# How a nanobody meets a Streptomyces SRPBCC protein

The starting design is a 112-residue nanobody lying across a helix and neighboring loops of its target, an SRPBCC domain-containing protein from Streptomyces.

Target sequence: MPEDTLQPHGFTVHRTYPATTQEVFDAFLAVYGPQPEEWVLESQLDLRPGGRWWLRFAPPGVEPFTEDRRLTVVDPPGLLRYTARIDAPGNPAYETDVTLELTATPDGQTRLALTQTGFPDSELARIFEENWPGVLELAAQRLA

Starting nanobody: EVQLVESGGGLVQAGGSLRLSCVASGILVITRVMAWYRQPPGNERDWVATIFLAYKSYADSVKGRFTVSRDNAKNTLYLQMNSLEPEDTATYYCWDKRSNIWGQGTLVTVSS

A model of the two together, with the target as the first chain:
């Protein structure tokens, strides 16, 4: 199995958008706004260094869980860093680090790199890595 | 307009495997709550599995045997069915929650 056995476990995902870095930054935040259509039940964001970004998720068939984020770097449009504490039923809570990097390309697009590290095991890391491409597509749909 | 087309059904011996497909148009499957249901002969539709992003859930009767997945490039939802039993015999439907659109179904018959 191709997995990272180094600790802490983590990954980086990439996506390019036909939009400015500020537009992509704003779309990333908006994906986590409250969505009565099923996965983000609550979202409370204090967008500043040291601020809190508290989220309650209820994807279909999954018991609701929370993600308590603490913003460590807020440098729009190019950089957002936060810790994310995930508290889901049936598991000990764990904390990861997320870094969102947005870089303008010469042709006016934006290259996104999202790195998340600190998972307690490779299975949890794989679940989040599998989830991010869909989240990034939701952001793309907001830019269209 | 949303359209869903299932395929991959057929006759299979108990213990065998099948992979069902649901090709979608009018939506992007990666962003939708989608599900597989099945309707056994003479019965109502029963929920089988749901997928949204990387989140998946299954009916107790199929856990460990069935896997829902998707191929985003083909905009297609899959149901991999292993260790099939005669009670899995049904017409299988895919469903998009937001539009409440169903496919026309694909028949799976599991012989003993």
């Amino acid at each position: 199995m191709p997995e990272d056995t180094l600790q802490p476990h983590g990954f980086t995902v990439h996506r390019t958008y036909p939009a400015t870095t500020q537009e992509v930054f704003d779309a990333f935040l908006a994906v986590y706004g409250p969505q009565p259509e099923e996965w983000v039940l609550e979202s409370q964001l204090d967008l500043r260094p040291g601020g809190r970004w508290w989220l309650r998720f209820a994807p279909p068939g999954v018991e609701p869980f929370t993600e308590d984020r603490r913003l460590t770097v807020v440098d729009p449009p190019g950089l957002l860093r936060y810790t994310a504490r995930i508290d889901a039923p049936g598991n000990p809570a764990y904390e990861t680090d997320v870094t969102l990097e947005l870089t303008a390309t010469p042709d006016g697009q934006t290259r996104l790199a999202l790195t998340q590290t600190g998972f307690p095991d490779s299975e949890l890391a794989r679940i989040f890595e599998e989830n991010w491409p869909g989240v990034l597509e939701l952001a793309a749909q907001r830019l269209a | 307009e949303v359209q869903l087309v299932e395929s991959g059904g057929g006759l299979v011996q108990a213990g065998g495997s099948l992979r069902l497909s649901c090709v979608a148009s009018g939506i992007l499957v990666i962003t939708r709550v989608m599900a597989w249901y099945r309707q056994p002969p003479g019965n109502e539709r029963d929920w089988v599995a749901t997928i949204f992003l990387a989140y998946k859930s299954y009916a107790d009767s199929v856990k460990g045997r069935f896997t829902v997945s998707r191929d985003n490039a083909k905009n297609t939802l899959y149901l991999q069915m292993n260790s099939l039993e005669p009670e899995d015999t049904a017409t299988y439907y895919c469903w998009d929650k937001r539009s409440n659109i169903w496919g026309q179904g694909t028949l799976v018959t599991v012989s003993s």

Structures and effects on binding all come from a prediction model, and none is measured. Numbering runs sequentially along each chain, without an antibody scheme.

In the nanobody's first binding loop, CDR1, Leu28, Ile30 and Thr31 line the target helix around Glu137. In CDR2, the binder's Phe52 and Leu53 meet the target's Trp39, while its Tyr55 and Ser57 lie along the target loop containing Pro60. From CDR3, Lys97 reaches the target's Glu38.

Every substitution is in the nanobody, and each variant is compared with the baseline, the best design so far.

## Around the Pro60 loop

Valine 33 to threonine changes a CDR1 residue resting on the target's Pro60. True or false: this impairs predicted recognition?

Result: False. Predicted recognition improves, and Thr33 joins the baseline.

Threonine still rests on Pro60, so the contacts don't explain the gain. It keeps valine's branched shape, and its hydroxyl may suit partly exposed surroundings.

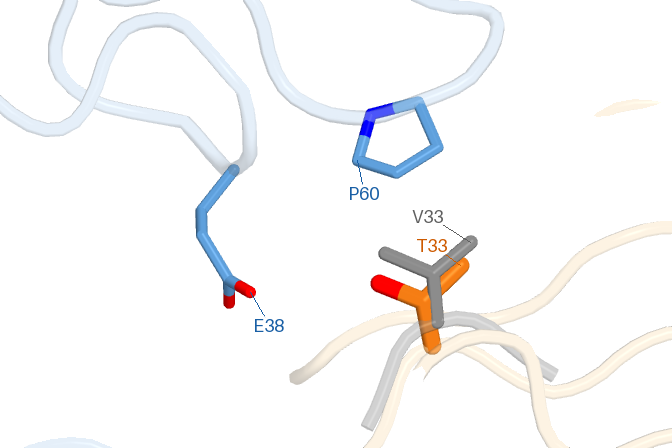
Valine 33 to threonine near target Glu38 and Pro60, with the old side chain gray, the new one orange and target residues blue. Only one of the repeated predictions is pictured each time, with dashes for its possible hydrogen bonds; a bond that most other predictions lack is treated as absent in the text.

Tyrosine 55 to serine removes a CDR2 ring that packs against the target's Phe65. Is predicted binding better, worse or the same?

Result: Much worse.

The model no longer places the binder with confidence. Serine keeps a hydroxyl but has neither the reach nor the broad surface of tyrosine, which this site probably needs.

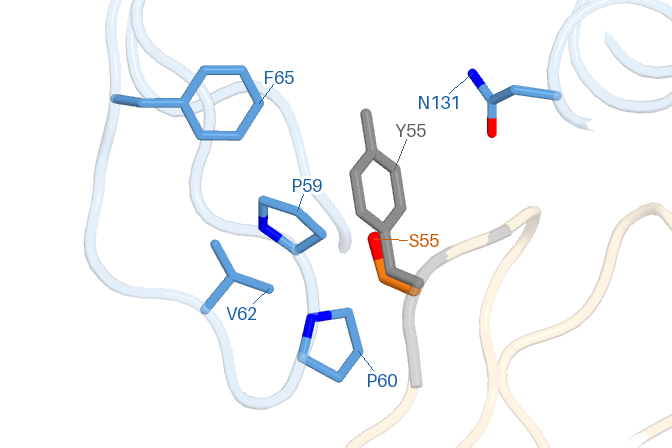
Tyrosine 55 to serine, with target Pro59, Val62 and Phe65.

## The helix and Trp39

Leucine 28 to histidine alters a CDR1 side chain lying against Glu137 on the target helix. How does it fare in the model?

Result: It fares worse.

Histidine only grazes Glu137. Leucine may cover the carbon stem of the glutamate better than a flat, polar ring can.

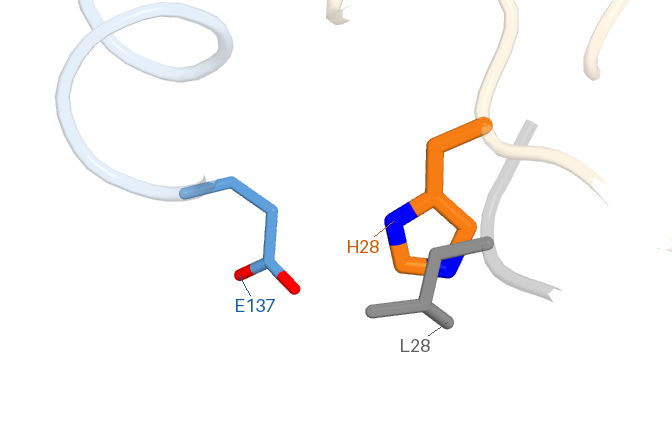
Leucine 28 to histidine beside target Glu137.

Phenylalanine 52 to tyrosine adds a hydroxyl to a CDR2 ring touching the target's Trp39 and Pro59. How does predicted affinity compare?

Result: It closely matches the baseline, which keeps Phe52.

Tyrosine holds on to Trp39 and meets the target's Glu38 and Pro60, while the binder's Tyr55 picks up target Asn131. Either ring seems adequate here.

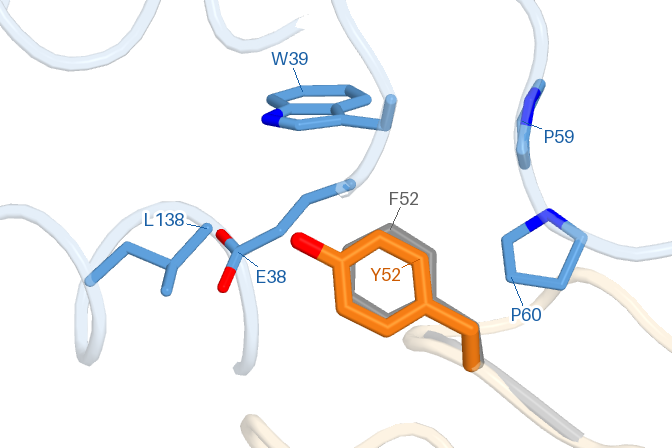
Phenylalanine 52 to tyrosine among target Glu38, Trp39, Pro59 and Pro60.

Leucine 53 to phenylalanine enlarges a CDR2 residue that contacts the target's Trp39 and Asn131. Is it likely to improve, impair or maintain binding?

Result: A large improvement is predicted, and Phe53 enters the baseline.

The ring packs against Phe128, Asn131, Trp132 and Val135 of the target helix. The binder's framework Arg70 gains a hydrogen bond to Asn131, while its Ala54 loses touch with that residue. Phenylalanine probably fills a largely hydrophobic patch that leucine cannot fully cover.

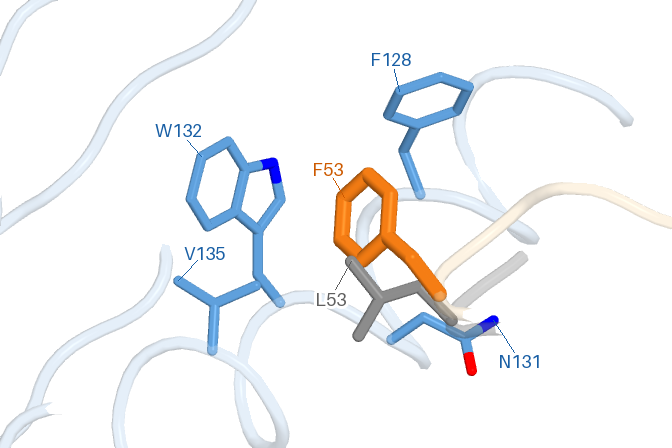
Leucine 53 to phenylalanine, with the old binder laid onto the new pose beside target Phe128, Asn131, Trp132 and Val135.

Threonine 31 to arginine puts a positive charge in CDR1, where threonine sits against the target's Gly134, Glu137 and Leu138. True or false: predicted recognition suffers?

Result: True, and severely.

No reliable pose emerges. Although a nearby glutamate offers an opposite charge, arginine is probably too long for a spot so close to the helix.

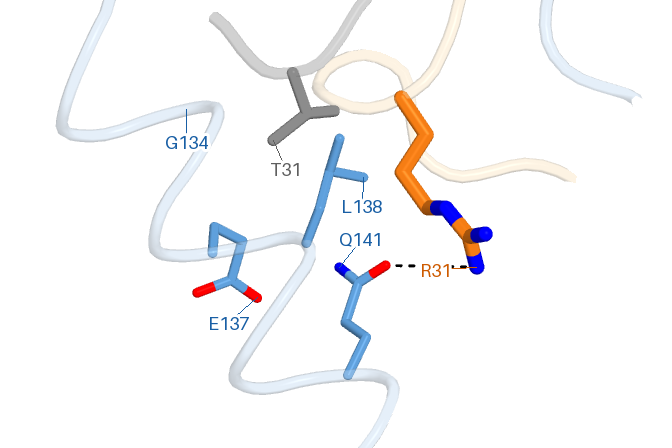
Threonine 31 to arginine facing target Gly134, Glu137 and Leu138.

Isoleucine 30 to phenylalanine replaces the neighboring CDR1 residue, which covers the target's Pro133 and Gly134. Is modelled binding better, worse or the same?

Result: Far worse.

The ring touches Gly134 and Glu137 but leaves Pro133. The binder's Thr31, Trp47 and Thr50 lose contacts with target Gly134, Val62 and Pro60, respectively. Extra bulk here may keep the rest of the binder from seating.

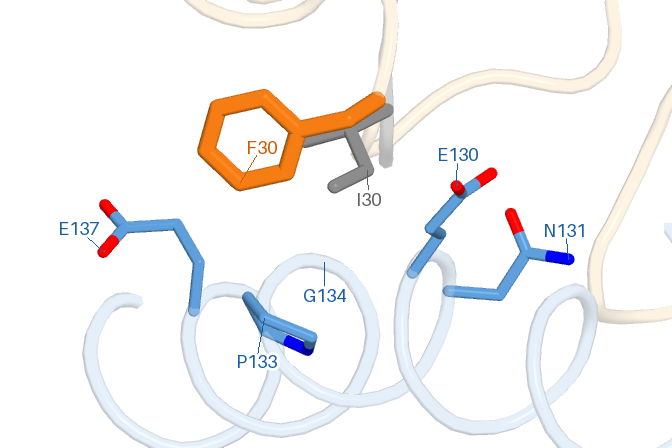
Isoleucine 30 to phenylalanine near target Pro133, Gly134 and Glu137.

Phenylalanine 53 to valine shrinks the CDR2 side chain packed against the target's Phe128, Asn131, Trp132 and Val135. How does this variant fare in the prediction?

Result: It fares much worse.

Valine reaches only the target's Trp39, and the binder's Ala54 trades target Ile127 for Asn131. With leucine also behind phenylalanine, hydrophobicity alone seems insufficient: the side chain needs enough size to cover the patch.

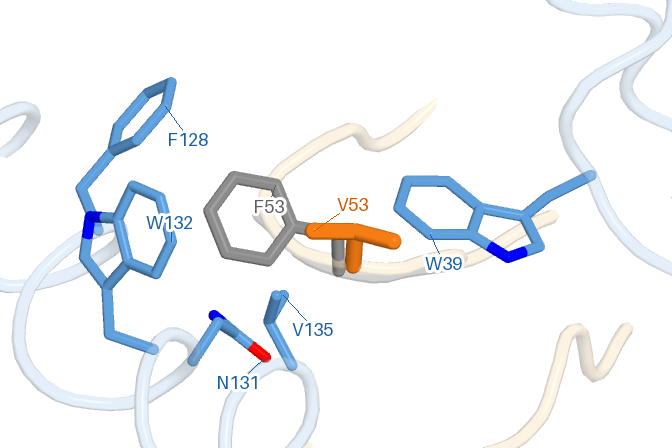
Phenylalanine 53 to valine, with target Trp39, Phe128, Trp132 and Val135.

## CDR3 and the Glu38 loop

Lysine 97 to proline changes a CDR3 residue that hydrogen-bonds to the backbone of the target's Glu38. How does expected affinity compare?

Result: It falls far short of the baseline.

Proline makes no lasting target contact, and the pose shifts. The binder's Thr33 gains hydrogen bonds to target Glu37, but its Trp47 leaves target Gly61 and Val62. Proline cannot donate lysine's hydrogen bond and may also distort CDR3.

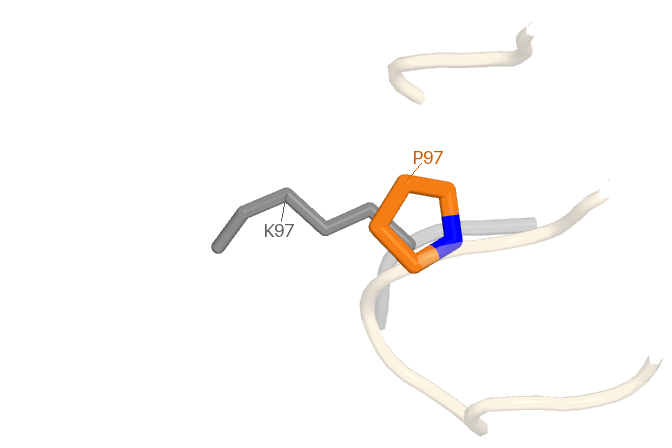
Lysine 97 to proline, with the old binder laid onto the new pose and no target residue close enough to draw.

## Along CDR1

Isoleucine 30 to glycine removes the side chain covering the target's Pro133 and Gly134. Would you expect it to improve, impair or maintain binding?

Result: The model predicts a large impairment.

Glycine only brushes the target's Gly134 and Val135. The binder's Ala54 gains a backbone hydrogen bond to target Asn131, but its Phe53 loses target Phe128 and Trp132. Since both a ring and a deletion of the side chain cost so much, a medium hydrophobic residue probably sets the right spacing from the helix.

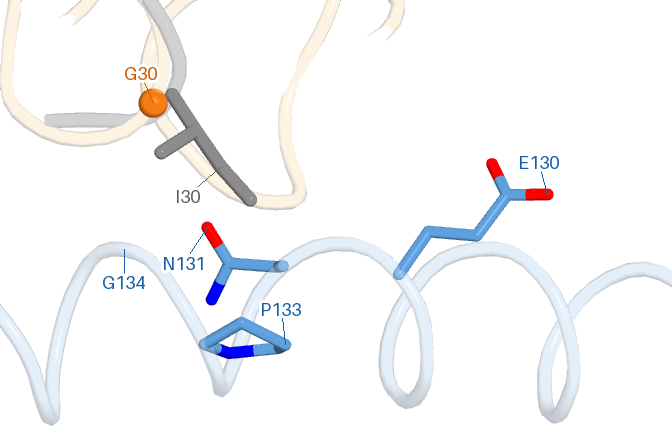
Isoleucine 30 to glycine beside target Pro133 and Gly134.

Threonine 31 to tryptophan offers a broad ring where threonine meets the target's Gly134, Glu137 and Leu138. True or false: this weakens predicted recognition?

Result: True, by a wide margin.

As with arginine, the model cannot settle on a pose. The two residues differ in chemistry but are both large, which suggests crowding.

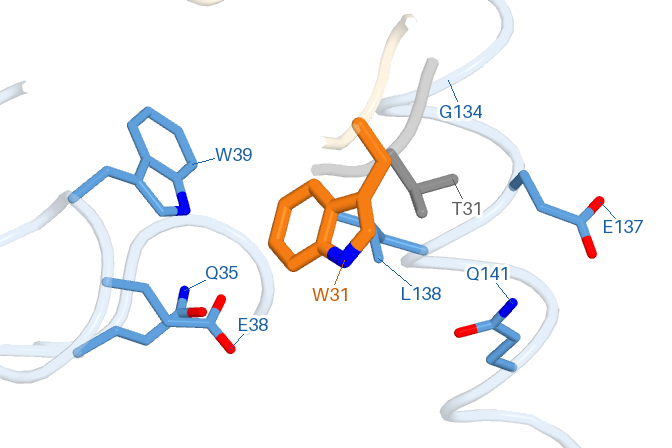
Threonine 31 to tryptophan among target Trp39, Gly134, Glu137 and Leu138.

Threonine 33 to asparagine puts a different polar group against the target's Pro60. Is computed binding better, worse or the same?

Result: Worse.

Asparagine still touches Pro60, but the binder shifts, taking its Thr31 off target Gly134 and its Trp47 off target Gly61 and Val62. Polarity alone seems not to explain threonine's advantage; its compact, branched shape may matter too.

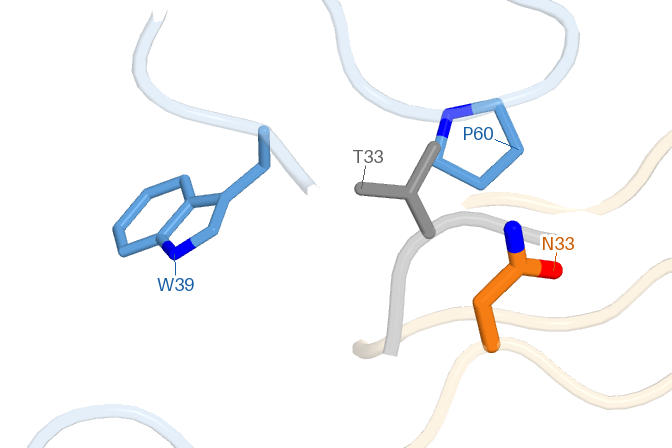
Threonine 33 to asparagine near target Trp39 and Pro60.

Threonine 31 to asparagine is a modest size change at the contact with target Gly134, Glu137 and Leu138. How does it fare in the model?

Result: It fares far worse.

Asparagine keeps Gly134 and Leu138 and hydrogen-bonds to the target's Gln141. However, the pose moves: the binder's Thr50 loses its hydrogen bond to the backbone of target Pro60, and its Trp47 leaves that loop. The new bond apparently cannot make up for the changed seating.

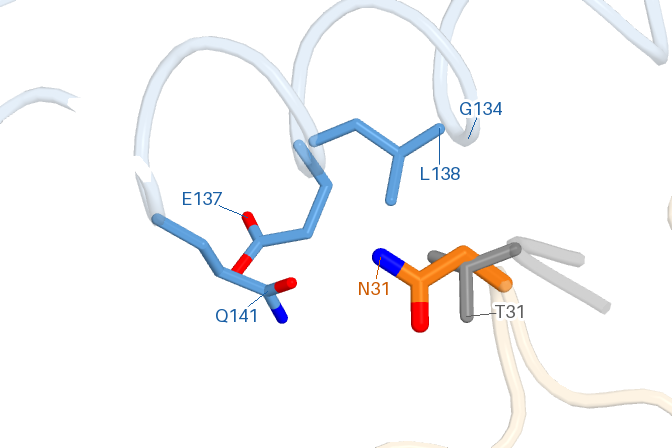
Threonine 31 to asparagine, with target Gly134, Leu138 and Gln141.

Threonine 31 to alanine leaves just a methyl group where threonine touches target Gly134, Glu137 and Leu138. How does predicted affinity compare?

Result: It falls short of the baseline.

Alanine keeps Glu137 and Leu138 but loses Gly134. Again the pose shifts, costing the binder's Trp47 and Thr50 contacts with the target's Pro60 loop. Shrinking does less harm than enlarging, but threonine appears to fit most snugly.

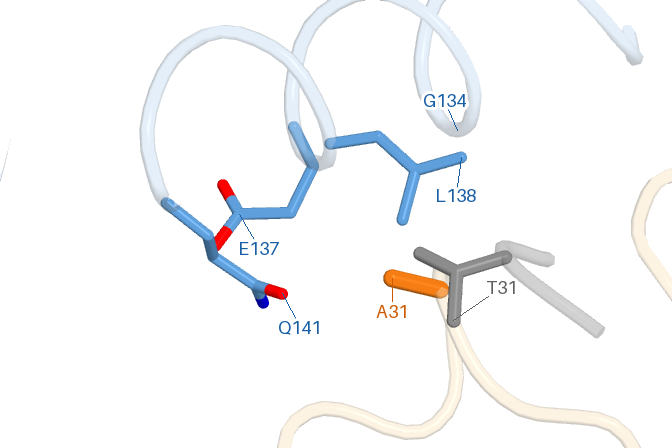
Threonine 31 to alanine facing target Gly134, Glu137 and Leu138.

Alanine 35 to glycine alters a CDR1 residue with no consistent target contact. Is it likely to improve, impair or maintain binding?

Result: Predicted binding is impaired.

Glycine makes no steady contact either, yet the binder moves, and its Thr31 and Trp47 lose contacts with the target helix and Pro60 loop. The effect is presumably indirect, perhaps because alanine helps support the binding surface.

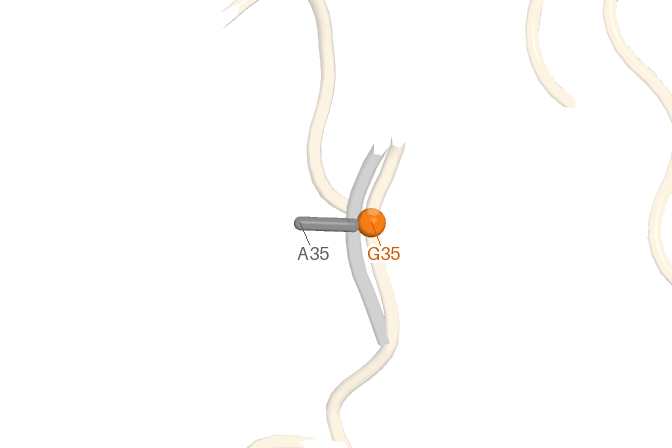
Alanine 35 to glycine, with the old binder laid onto the new pose and no target residue near enough to draw.

## The loops flanking the helix

Serine 57 to tyrosine enlarges a CDR2 residue touching the target's Val62. True or false: predicted recognition is impaired?

Result: False. It improves, and Tyr57 is carried forward.

Tyrosine keeps Val62 and reaches Pro89 on another target loop. The binder's Ala54 regains target Asn131, while its Trp47 loses Val62. The ring probably helps by bridging nonpolar surfaces too far apart for serine.

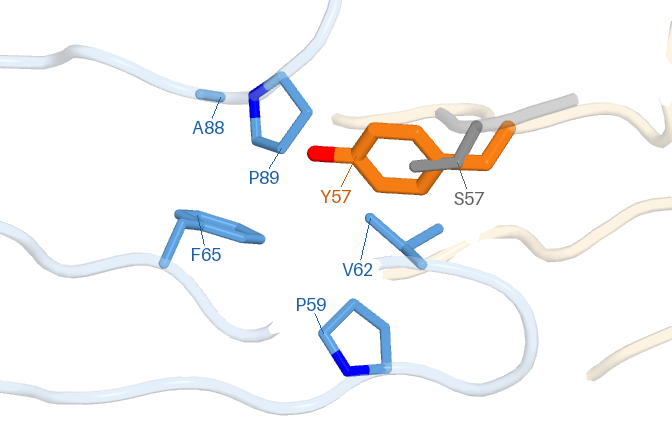
Serine 57 to tyrosine, with target Val62, Ala88 and Pro89.

Lysine 97 to arginine keeps the charge of a CDR3 residue that now packs on target Pro60 and hydrogen-bonds to the backbone of target Pro36. Is predicted binding better, worse or the same?

Result: About the same, so Lys97 stays.

Arginine packs on the target's Glu37 and Pro60 and bonds to the backbone of its Ala58. Unlike proline, either long, basic side chain seems able to find a backbone partner.

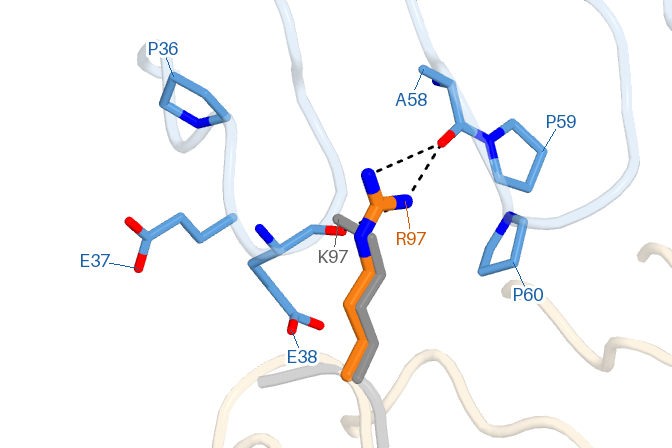
Lysine 97 to arginine among target Pro36, Glu37, Ala58 and Pro60.

Tyrosine 55 to phenylalanine removes the hydroxyl from a CDR2 ring now lying against the target's Ile86, Ala88 and Phe128. How does it fare in the prediction?

Result: It fares worse.

The ring keeps Phe128 but exchanges Ile86 and Ala88 for target Ile127, and the binder's Phe53 loses target Phe128 and Trp132. The hydroxyl may help position the ring, although no hydrogen bond is seen to confirm this. Together with serine, this suggests that both parts of tyrosine count.

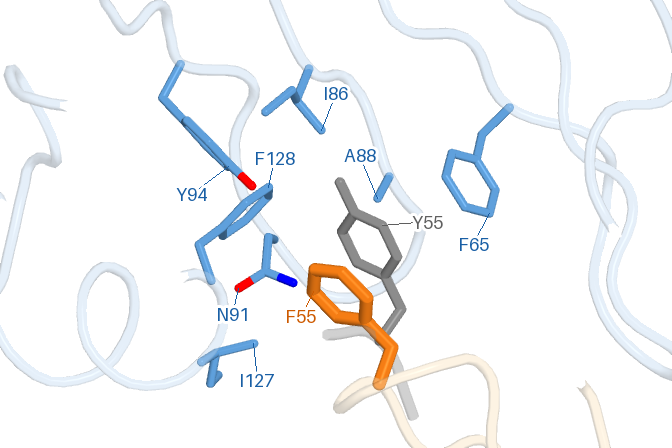
Tyrosine 55 to phenylalanine near target Ile86, Ala88, Ile127 and Phe128.

## What this target wants

The best design carries valine 33 to threonine, leucine 53 to phenylalanine and serine 57 to tyrosine. Its predicted binding is far better than the starting design's, with a confidently modelled interface.

Final nanobody: EVQLVESGGGLVQAGGSLRLSCVASGILVITRTMAWYRQPPGNERDWVATIFFAYKYYADSVKGRFTVSRDNAKNTLYLQMNSLEPEDTATYYCWDKRSNIWGQGTLVTVSS

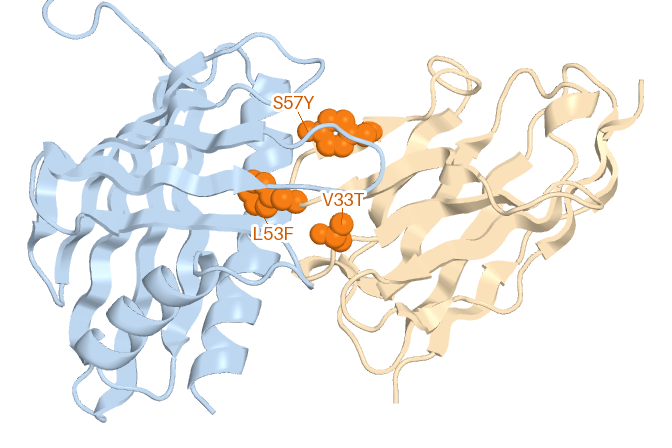
The final complex, with the target pale blue, the binder pale orange and side chains that differ from the start as orange spheres.

The predictions favor an aromatic CDR2. The binder's Phe53 gives the largest gain, covering the target's Trp39 and the helix patch around Phe128, Trp132 and Val135. Tyrosine is preferred at binder positions 55 and 57, reaching target Ile86, Ala88 and Pro89, while position 52 accepts phenylalanine or tyrosine.

In CDR1, they favor a close fit: the binder's Leu28, Ile30 and Thr31 along the helix, Thr33 on target Pro60, and Ala35 left in place. In CDR3, lysine or arginine at 97 can bond to target backbone.

The models argue against added bulk or lost side-chain surface at binder positions 30 and 31, small residues at 53 and 55, asparagine at 31 or 33, and proline at 97. Many weaker variants also pull the binder's Trp47 off the Pro60 loop, so the favored designs hold that loop and the helix together.